# Designing a nanobody against a NUDIX domain-containing protein

The target is a NUDIX domain-containing protein from Chloroflexota.

Target sequence: MAGKRDFGMGQIVEAVSAGAIILREVEGKLKIALAQHQKSPDDWALPKGHVEPGETIEQTARREVYEETGLSNIQLIKYLGLVTRQSVRDTGVIQLKKIHYYLAYSPIGHSEELPTDAKFKGVAWFTPEEILALVPHKEDLTFLKEQLEPLFS

Starting nanobody, numbered sequentially along its chain: QVQLQESGGGLVQAGGSLRLSCTVSGRTFGIIALGWFRQAAGKGREFVAAMDVASGSTYHTDSVKGRFTISKDSAKNTMYLQMNSLKPEDTAVYYCAHRDVNPTSPHELLYLNWGQGTQVTVSS

Computed backbone of the complex, before any changes:
């Protein structure tokens, strides 16, 4: 859901999203889930989406994870924090994206792992090293390194 | 929220023993395991031992196996770490923590709440 704020110089349109960093232990190693976009085999993203009217941040995170990955019974560990990204439109309007992330765990064999959102076709599990190459946004990579430092050290 | 409080740390000579306690309070439903970690100066946190709350099964890192024993007193909501045959390399701040996911994992990121720690110092 986008909002507007005036900072005295130009309009800012806010969008608030929630998602999760989802862990799974595979052969003694922790891996992180990424959702695969339908149109490109190399287009991966952390699962997240916009907060809908009447939803809490936690409800949004669970719903968007399910829709984009098919992971239905994730076990929330804790709230991790907020990633802020911004861009400037051709009109001069600043888009401010605020993304809340939870840390979660998804055990093997507890979900069908089939997205219901048509923009996505699957979920896969990646090592921390692979995450650094696959996650496209610098802000997300910085957040992952800061909040999950033991995995990326 | 689960709250954990460690006690029983101190200074001991090599070869000696200490017993650490971890008292658990607050919302304890859903806890699957309780664990001990330690952190020596300038190093990362290291898994020491854990107990599956339901079964009572215990797990120890290799360097403490045979010397450290984890146990509980459910009436007191307290977990213990009995440390015998202590070595200078056991010197660390010891933390207890709980997890509500997967019963057998040494990974610290899976533990939710942590105590403030208790210092154990083993002199040569």
């Amino acid at each position: 859901m986008a909002g507007k704020r005036d900072f005295g110089m130009g309009q800012i349109v806010e969008a608030v999203s929630a998602g999760a960093i989802i862990l799974r232990e595979v052969e003694g190693k922790l891996k992180i889930a990424l959702a695969q976009h339908q149109k490109s085999p190399d287009d991966w993203a952390l699962p997240k989406g916009h907060v809908e009217p009447g939803e809490t941040i936690e409800q949004t995170a669970r719903r968007e994870v399910y829709e984009e990955t098919g992971l239905s019974n994730i076990q929330l560990i804790k709230y991790l924090g907020l990633v802020t990204r911004q861009s400037v439109r051709d009109t001069g309007v600043i888009q401010l994206k605020k993304i809340h992330y939870y840390l979660a765990y998804s055990p093997i064999g507890h979900s069908e792992e089939l997205p219901t959102d048509a923009k996505f076709k699957g979920v896969a599990w990646f090592t921390p090293e692979e995450i650094l190459a696959l996650v496209p946004h610098k802000e997300d990579l910085t957040f992952l390194k800061e909040q999950l430092e033991p995995l990326f050290s | 929220q689960v709250q954990l409080q460690e006690s029983g740390g101190g200074l001991v000579q090599a070869g000696g023993s200490l017993r650490l306690s971890c008292t658990v309070s607050g919302r304890t439903f859903g806890i699957i395991a309780l664990g001990w970690f330690r952190q020596a100066a300038g190093k990362g946190r290291e898994f020491v031992a854990a107990m599956d709350v339901a079964s009572g099964s215990t797990y120890h890192t290799d360097s403490v196996k045979g010397r450290f024993t984890i146990s509980k007193d459910s009436a007191k909501n307290t977990m213990y770490l009995q440390m015998n045959s202590l070595k200078p390399e056991d010197t660390a701040v010891y933390y207890c923590a709980h997890r509500d996911v997967n019963p057998t994992s040494p990974h610290e990121l899976l533990y939710l709440n942590w105590g403030q720690g208790t210092q154990v110092t083993v002199s040569s």

The structures here are computed, not measured, so read every effect on binding as a prediction drawn from them.

## 1. L109→T

The starting design is the first template, the design against which a variant is compared. Its L109, in the CDR3 loop, packs against the target's L30, L148, P150 and L151. What happens with L109→T?

The variant is expected to be a much weaker binder, and the template keeps L109. The complex can no longer be modeled with confidence, so there are no new contacts to read. Threonine is shorter and more polar than leucine, and probably cannot fill this hydrophobic patch between a strand and the target's helical residues.

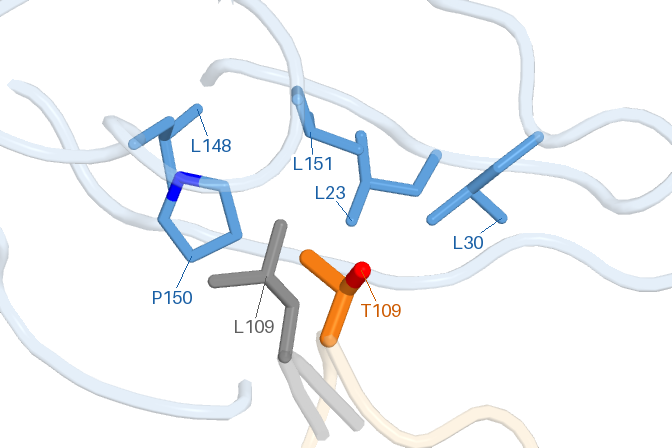
L109→T beside target L23, L30, L148, P150 and L151, with the old side chain in gray, the new one in orange and the target's residues in blue. In every panel, a dashed line is a polar contact in that particular model; the text follows the consensus of the predictions, so the two can differ.

## 2. D100→Q

The nanobody's D100, also in CDR3, has no persistent contact with the target. How does the longer, uncharged side chain of D100→Q fare?

The predicted effect is negative, so D100 stays. Q100 makes no lasting contact either, and the interface offers no explanation. Aspartate's short, charged side chain may help hold the loop in shape.

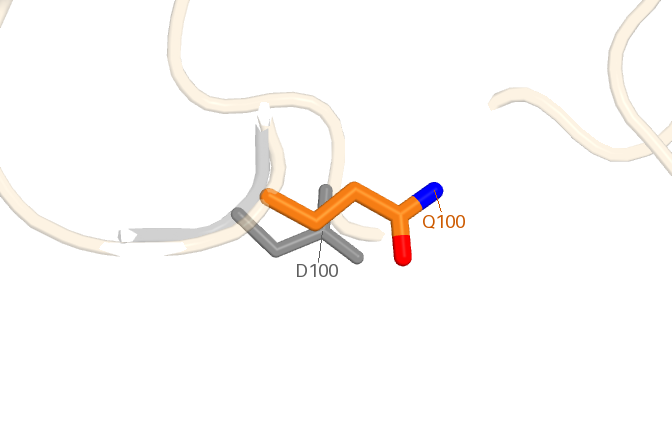
D100→Q, with no target residue near enough to be drawn.

## 3. V101→Y

In CDR3, V101 rests on the target's strand residues Q75 and Y105. What does an aromatic ring do here, with V101→Y?

Predicted binding is essentially unchanged, and the template retains valine. Y101 packs on the same target residues. Elsewhere, the nanobody's L110 gains contact with target L23 and L30, while its L109 loses contact with target P150. The ring seems to be accommodated by redistributing the packing, with no net gain.

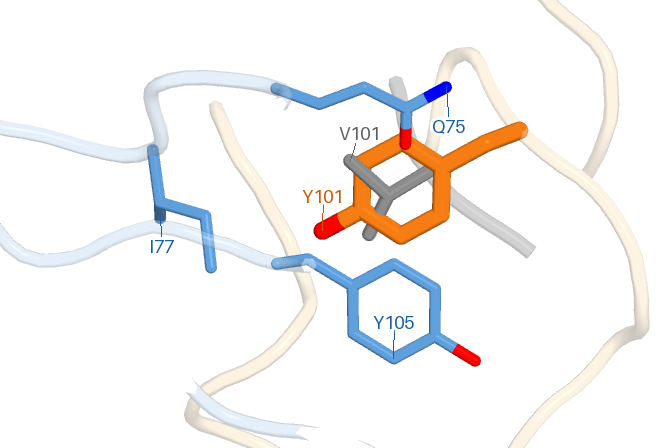
V101→Y with target Q75, I77 and Y105.

## 4. T104→H

T104 lies in CDR3 and does not touch the target consistently. Does T104→H change anything?

The calculation is indifferent to this substitution, and T104 remains. H104 only grazes the target's E25. Histidine can hydrogen-bond to a carboxylate, but such a slight contact probably contributes little.

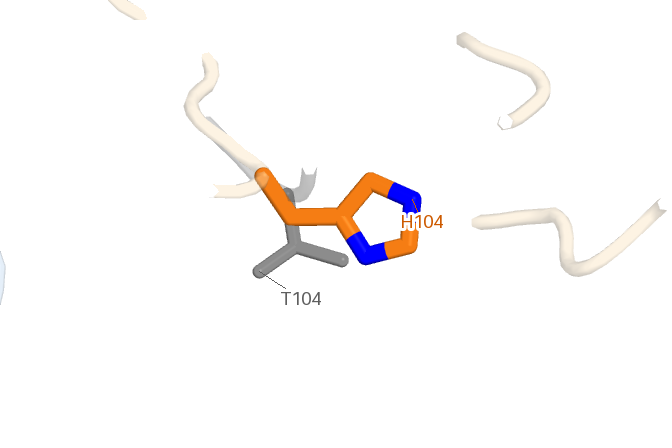
T104→H, shown without target residues because none is close enough.

## 5. D100→K

The nanobody's D100 has no regular partner on the target. What follows when D100→K reverses its charge?

The substitution is computed to be unfavorable and is dropped. K100 brushes the target's Q75, which does not account for the result. Like glutamine, lysine lengthens the side chain and removes the negative charge, and either change could unsettle the loop.

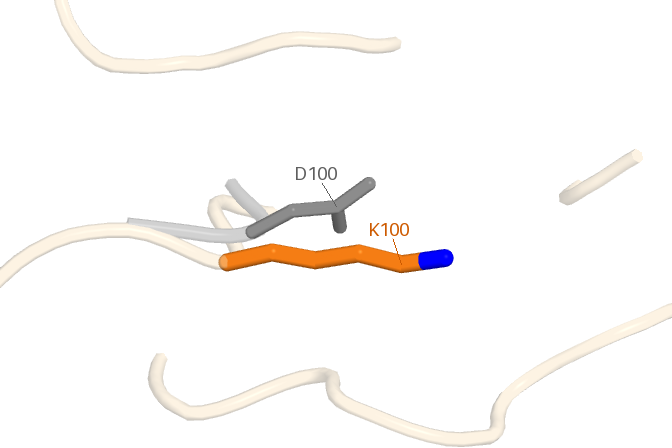
D100→K, with no target residue within drawing range.

## 6. L112→F

Toward the end of CDR3, L112 packs against I77 on a target strand. How does the larger hydrophobic side chain of L112→F compare?

The variant is expected to bind about as well as the template, which keeps leucine. F112 still packs on target I77, and the nanobody's L110 picks up a contact with target L30. Extra hydrophobic bulk at position 112 appears to offer no advantage.

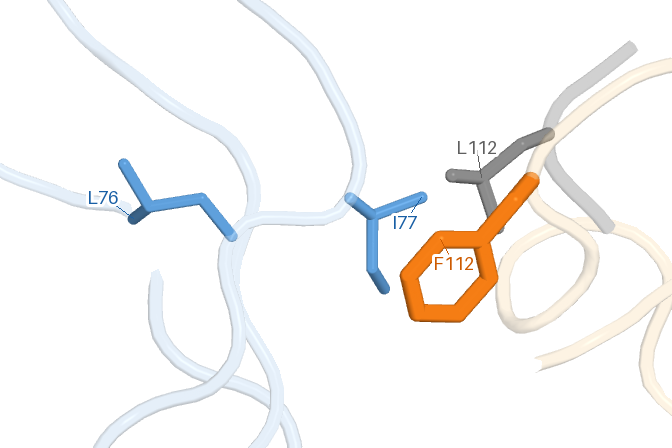
L112→F next to target L76 and I77.

## 7. S105→H

The nanobody's S105, in the middle of CDR3, forms a hydrogen bond with the target's E25. What is the effect of S105→H?

It is predicted to diminish binding sharply, and serine stays. No reliable model of the complex emerges, so the cause is uncertain. A rigid, polar imidazole ring may fit poorly against this part of the target while also giving up serine's hydrogen bond.

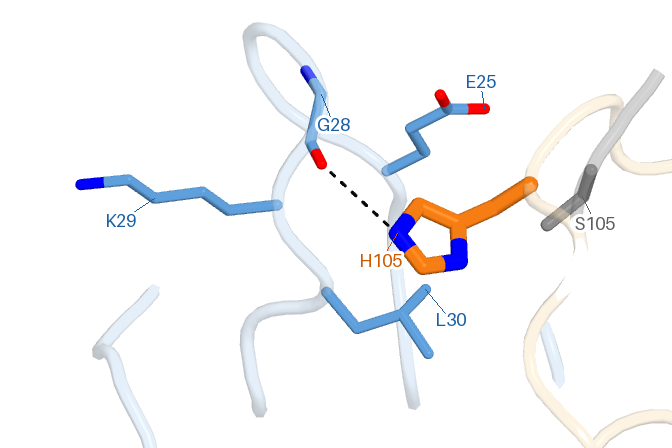
S105→H with target E25, G28, K29 and L30.

## 8. D100→Y

D100→Y puts an aromatic ring on the CDR3 aspartate's position, where the template makes no stable target contact. How is it received?

It is strongly disfavored by the calculation, and D100 is retained. The nanobody's placement on the target becomes uncertain. Glutamine, lysine and tyrosine are all larger than aspartate and all lack its negative charge, so these variants cannot separate size from charge. Together they suggest that a residue can matter without directly gripping the target.

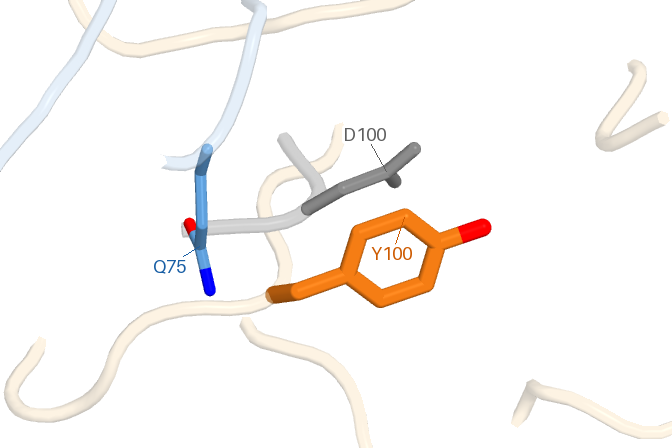
D100→Y near target Q75.

## 9. N102→W

N102 in CDR3 makes only glancing contact with the target's Q75, Y105 and P107. What comes of giving it a large ring system, with N102→W?

The variant is expected to be a weaker binder, so the template keeps N102. W102 merely skims target Y105 and P107, and no longer touches Q75. Tryptophan probably finds nowhere to bury its surface, and it replaces a small polar group that may suit the loop.

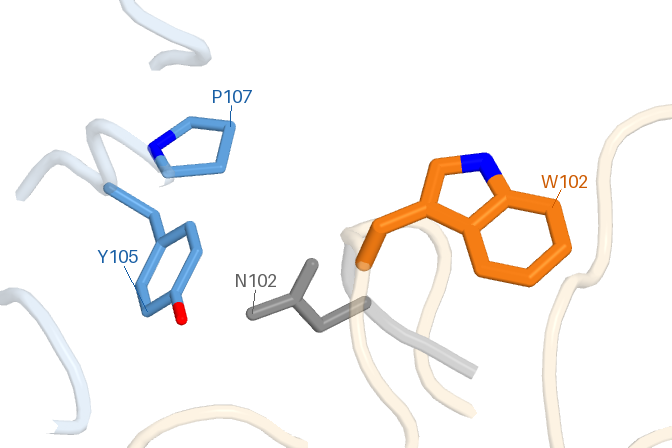
N102→W alongside target Y105 and P107.

## 10. L112→G

L112→G removes the CDR3 side chain that packs on the target's I77. What does that do?

The predicted effect is positive, and this variant becomes the template. G112 only lightly touches target I77 and K78, so direct contacts do not explain the gain. Glycine allows backbone angles that leucine and phenylalanine rarely adopt, which may let CDR3 settle more comfortably against the target.

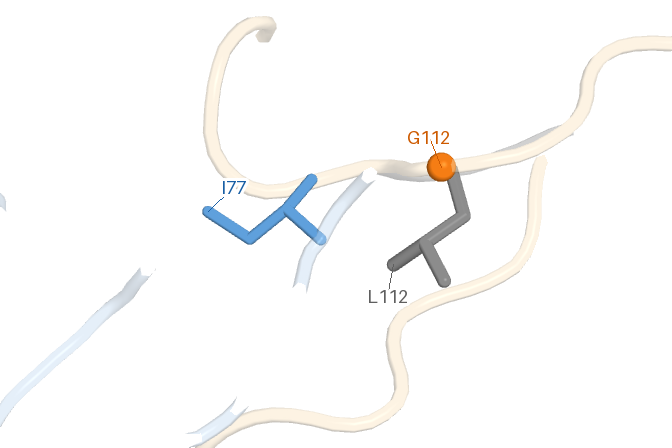
L112→G beside target I77.

## 11. P103→S

The nanobody's P103, in CDR3, just reaches the target's E25 and Y105. How does P103→S fare on the template carrying G112?

The calculation favors it, and S103 joins the template. Serine packs on target Y105, while the neighboring nanobody residue N102 now packs against target Q75 and hydrogen-bonds to it. Proline restricts the backbone, so replacing it with a small residue plausibly lets this stretch lie closer to the target's strands.

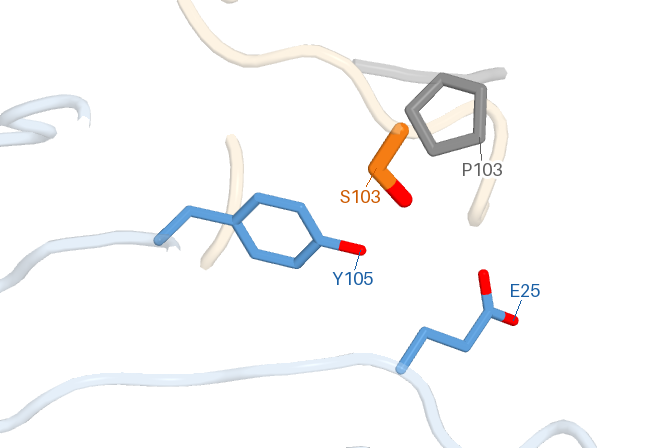
P103→S with target E25 and Y105.

## 12. S103→N

The template's S103 now sits against the target's Y105. What happens when S103→N puts a larger polar group there?

This is predicted to diminish binding, and serine is kept. N103 still packs on target Y105 and adds hydrogen bonds to both Y105 and E25. However, the nanobody's N102 loses its hydrogen bond and packing with target Q75, and its L110 loses contact with target L30. Asparagine seems to make its own bonds at the expense of the rest of the loop's fit.

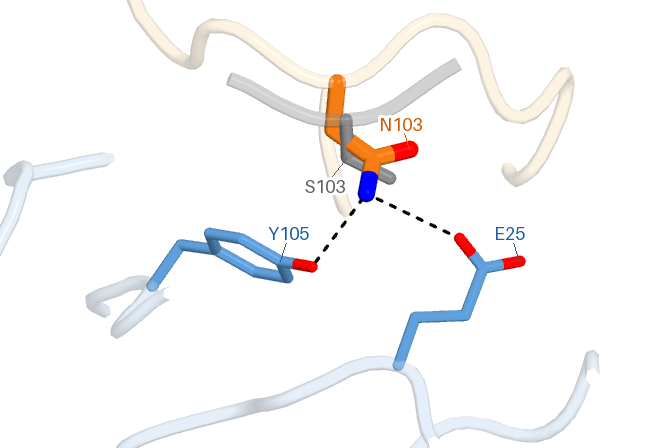
S103→N with target E25 and Y105.

## 13. Y111→F

Y111 in CDR3 has only marginal contact with the target's I77. Does removing its hydroxyl group through Y111→F matter?

The predicted effect is neutral, and the template stays as it is. F111 touches target I77 just as faintly. The hydroxyl appears to play little part in this interface.

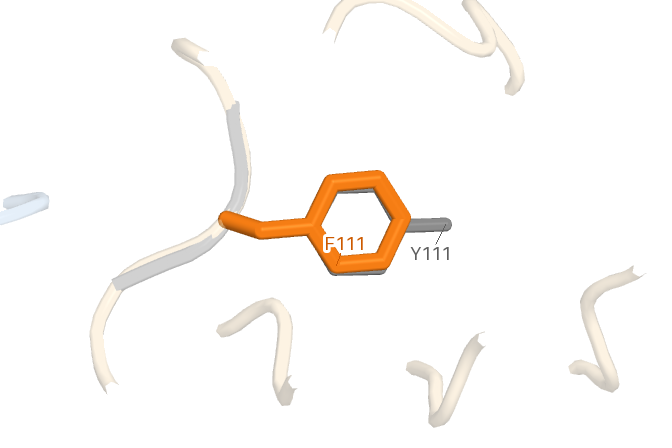
Y111→F, with no target residue close enough to appear.

## 14. S105→L

In the current template, the nanobody's S105 makes only light contact with the target's E25. What does a hydrophobic side chain do at this CDR3 position, with S105→L?

The variant is expected to be a stronger binder and takes over as the template. L105 packs across target E25, G28, K29 and L30, where the chain turns between strands. The nanobody's S103 gains a hydrogen bond to target E25 and its L109 reaches target L103, although its N102 stops packing on target Q75.

Leucine probably suits the nonpolar parts of this turn, including the carbon stretches of the glutamate and lysine side chains. Histidine's result at this position suggests that bulk alone is not enough, though it was tried on an earlier template.

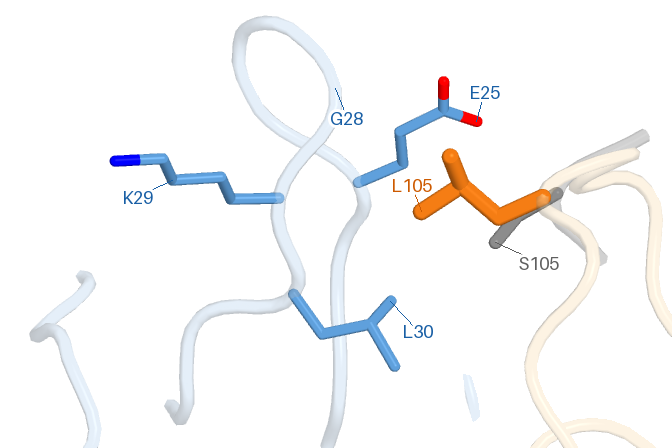
S105→L against target E25, G28, K29 and L30.

## 15. V53→W/N102→E/P106→F

The nanobody's V53, in CDR2, and P106, in CDR3, have no sustained target contact. Its N102 hydrogen-bonds to the target's Q75, with one such bond involving backbone. What is the combined effect of V53→W/N102→E/P106→F?

The combination is computed to be favorable, and all three substitutions enter the template. W53 and F106 make no sustained contact either, while E102 gives up the bonds to target Q75 and only grazes target Y105.

The gains appear at unchanged nanobody residues. D100 forms a backbone hydrogen bond with target Q75, and T104 forms hydrogen bonds with target E25, including one involving backbone. Meanwhile, packing is lost between nanobody V101 and target Q75, nanobody S103 and target Y105, and nanobody L109 and target P150. This pattern suggests that CDR3 has shifted, but no substitution was tested alone, so none can be given the credit.

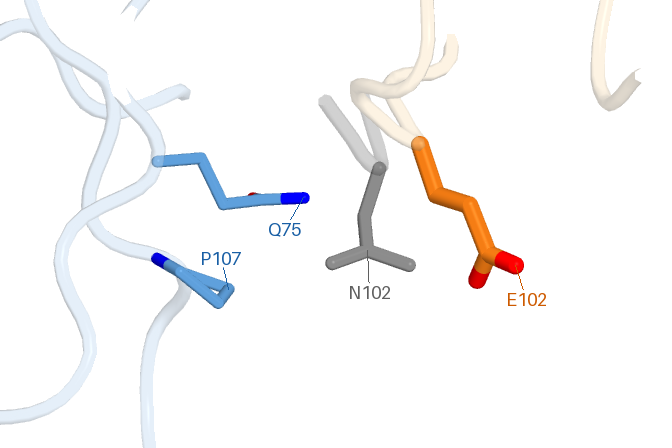
N102→E, one of this variant's substitutions, with target Q75 and P107.

## The resulting design

The best design overall is variant 15, which differs from the start by V53→W/N102→E/P103→S/S105→L/P106→F/L112→G. It is expected to be a far stronger binder than the starting nanobody, and its interface is modeled with confidence.

Its sequence: QVQLQESGGGLVQAGGSLRLSCTVSGRTFGIIALGWFRQAAGKGREFVAAMDWASGSTYHTDSVKGRFTISKDSAKNTMYLQMNSLKPEDTAVYYCAHRDVESTLFHELLYGNWGQGTQVTVSS

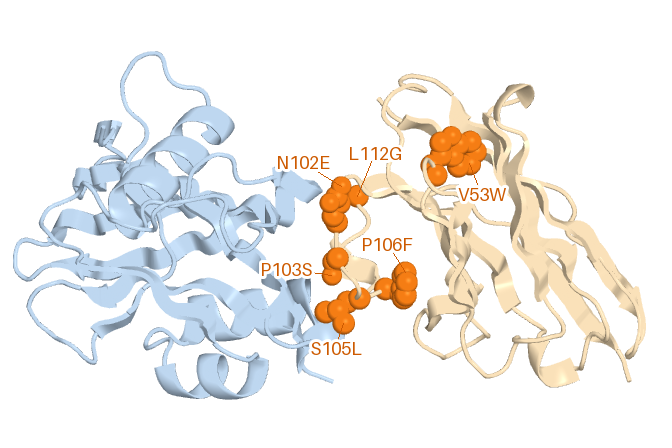
The whole final complex, with the target in pale blue, the nanobody in pale orange and the side chains that differ from the start as orange spheres.

## What this target wants from a binder

CDR3 carries the modeled interface, and the predictions favor hydrophobic side chains around the target's L30. The nanobody's L109 packs on target L103, L148 and L151, its L105 covers the turn at target E25 and G28 to L30, and its L110 lies on target L30 and Y105. Nanobody V101 adds packing on target I77 and Y105, H107 on target L30, P150 and L151, and E108 on target P150. Positions 107, 108 and 110 were never varied, so their preferences are untested.

Beside this packing, the predictions favor small polar residues. The nanobody's S103 and T104 hydrogen-bond to target E25, and its D100 makes a backbone hydrogen bond with target Q75. Serine at nanobody position 103 and glycine at 112 are preferred, probably because they let the loop settle into place.

The calculations argue against threonine at nanobody position 109, histidine at 105, asparagine at 103, tryptophan at 102, and glutamine, lysine or tyrosine at 100. Larger rings at 101, 104 and 112 bring no predicted benefit. Throughout, the predictions favor a good fit of the whole loop over extra contacts at any single residue.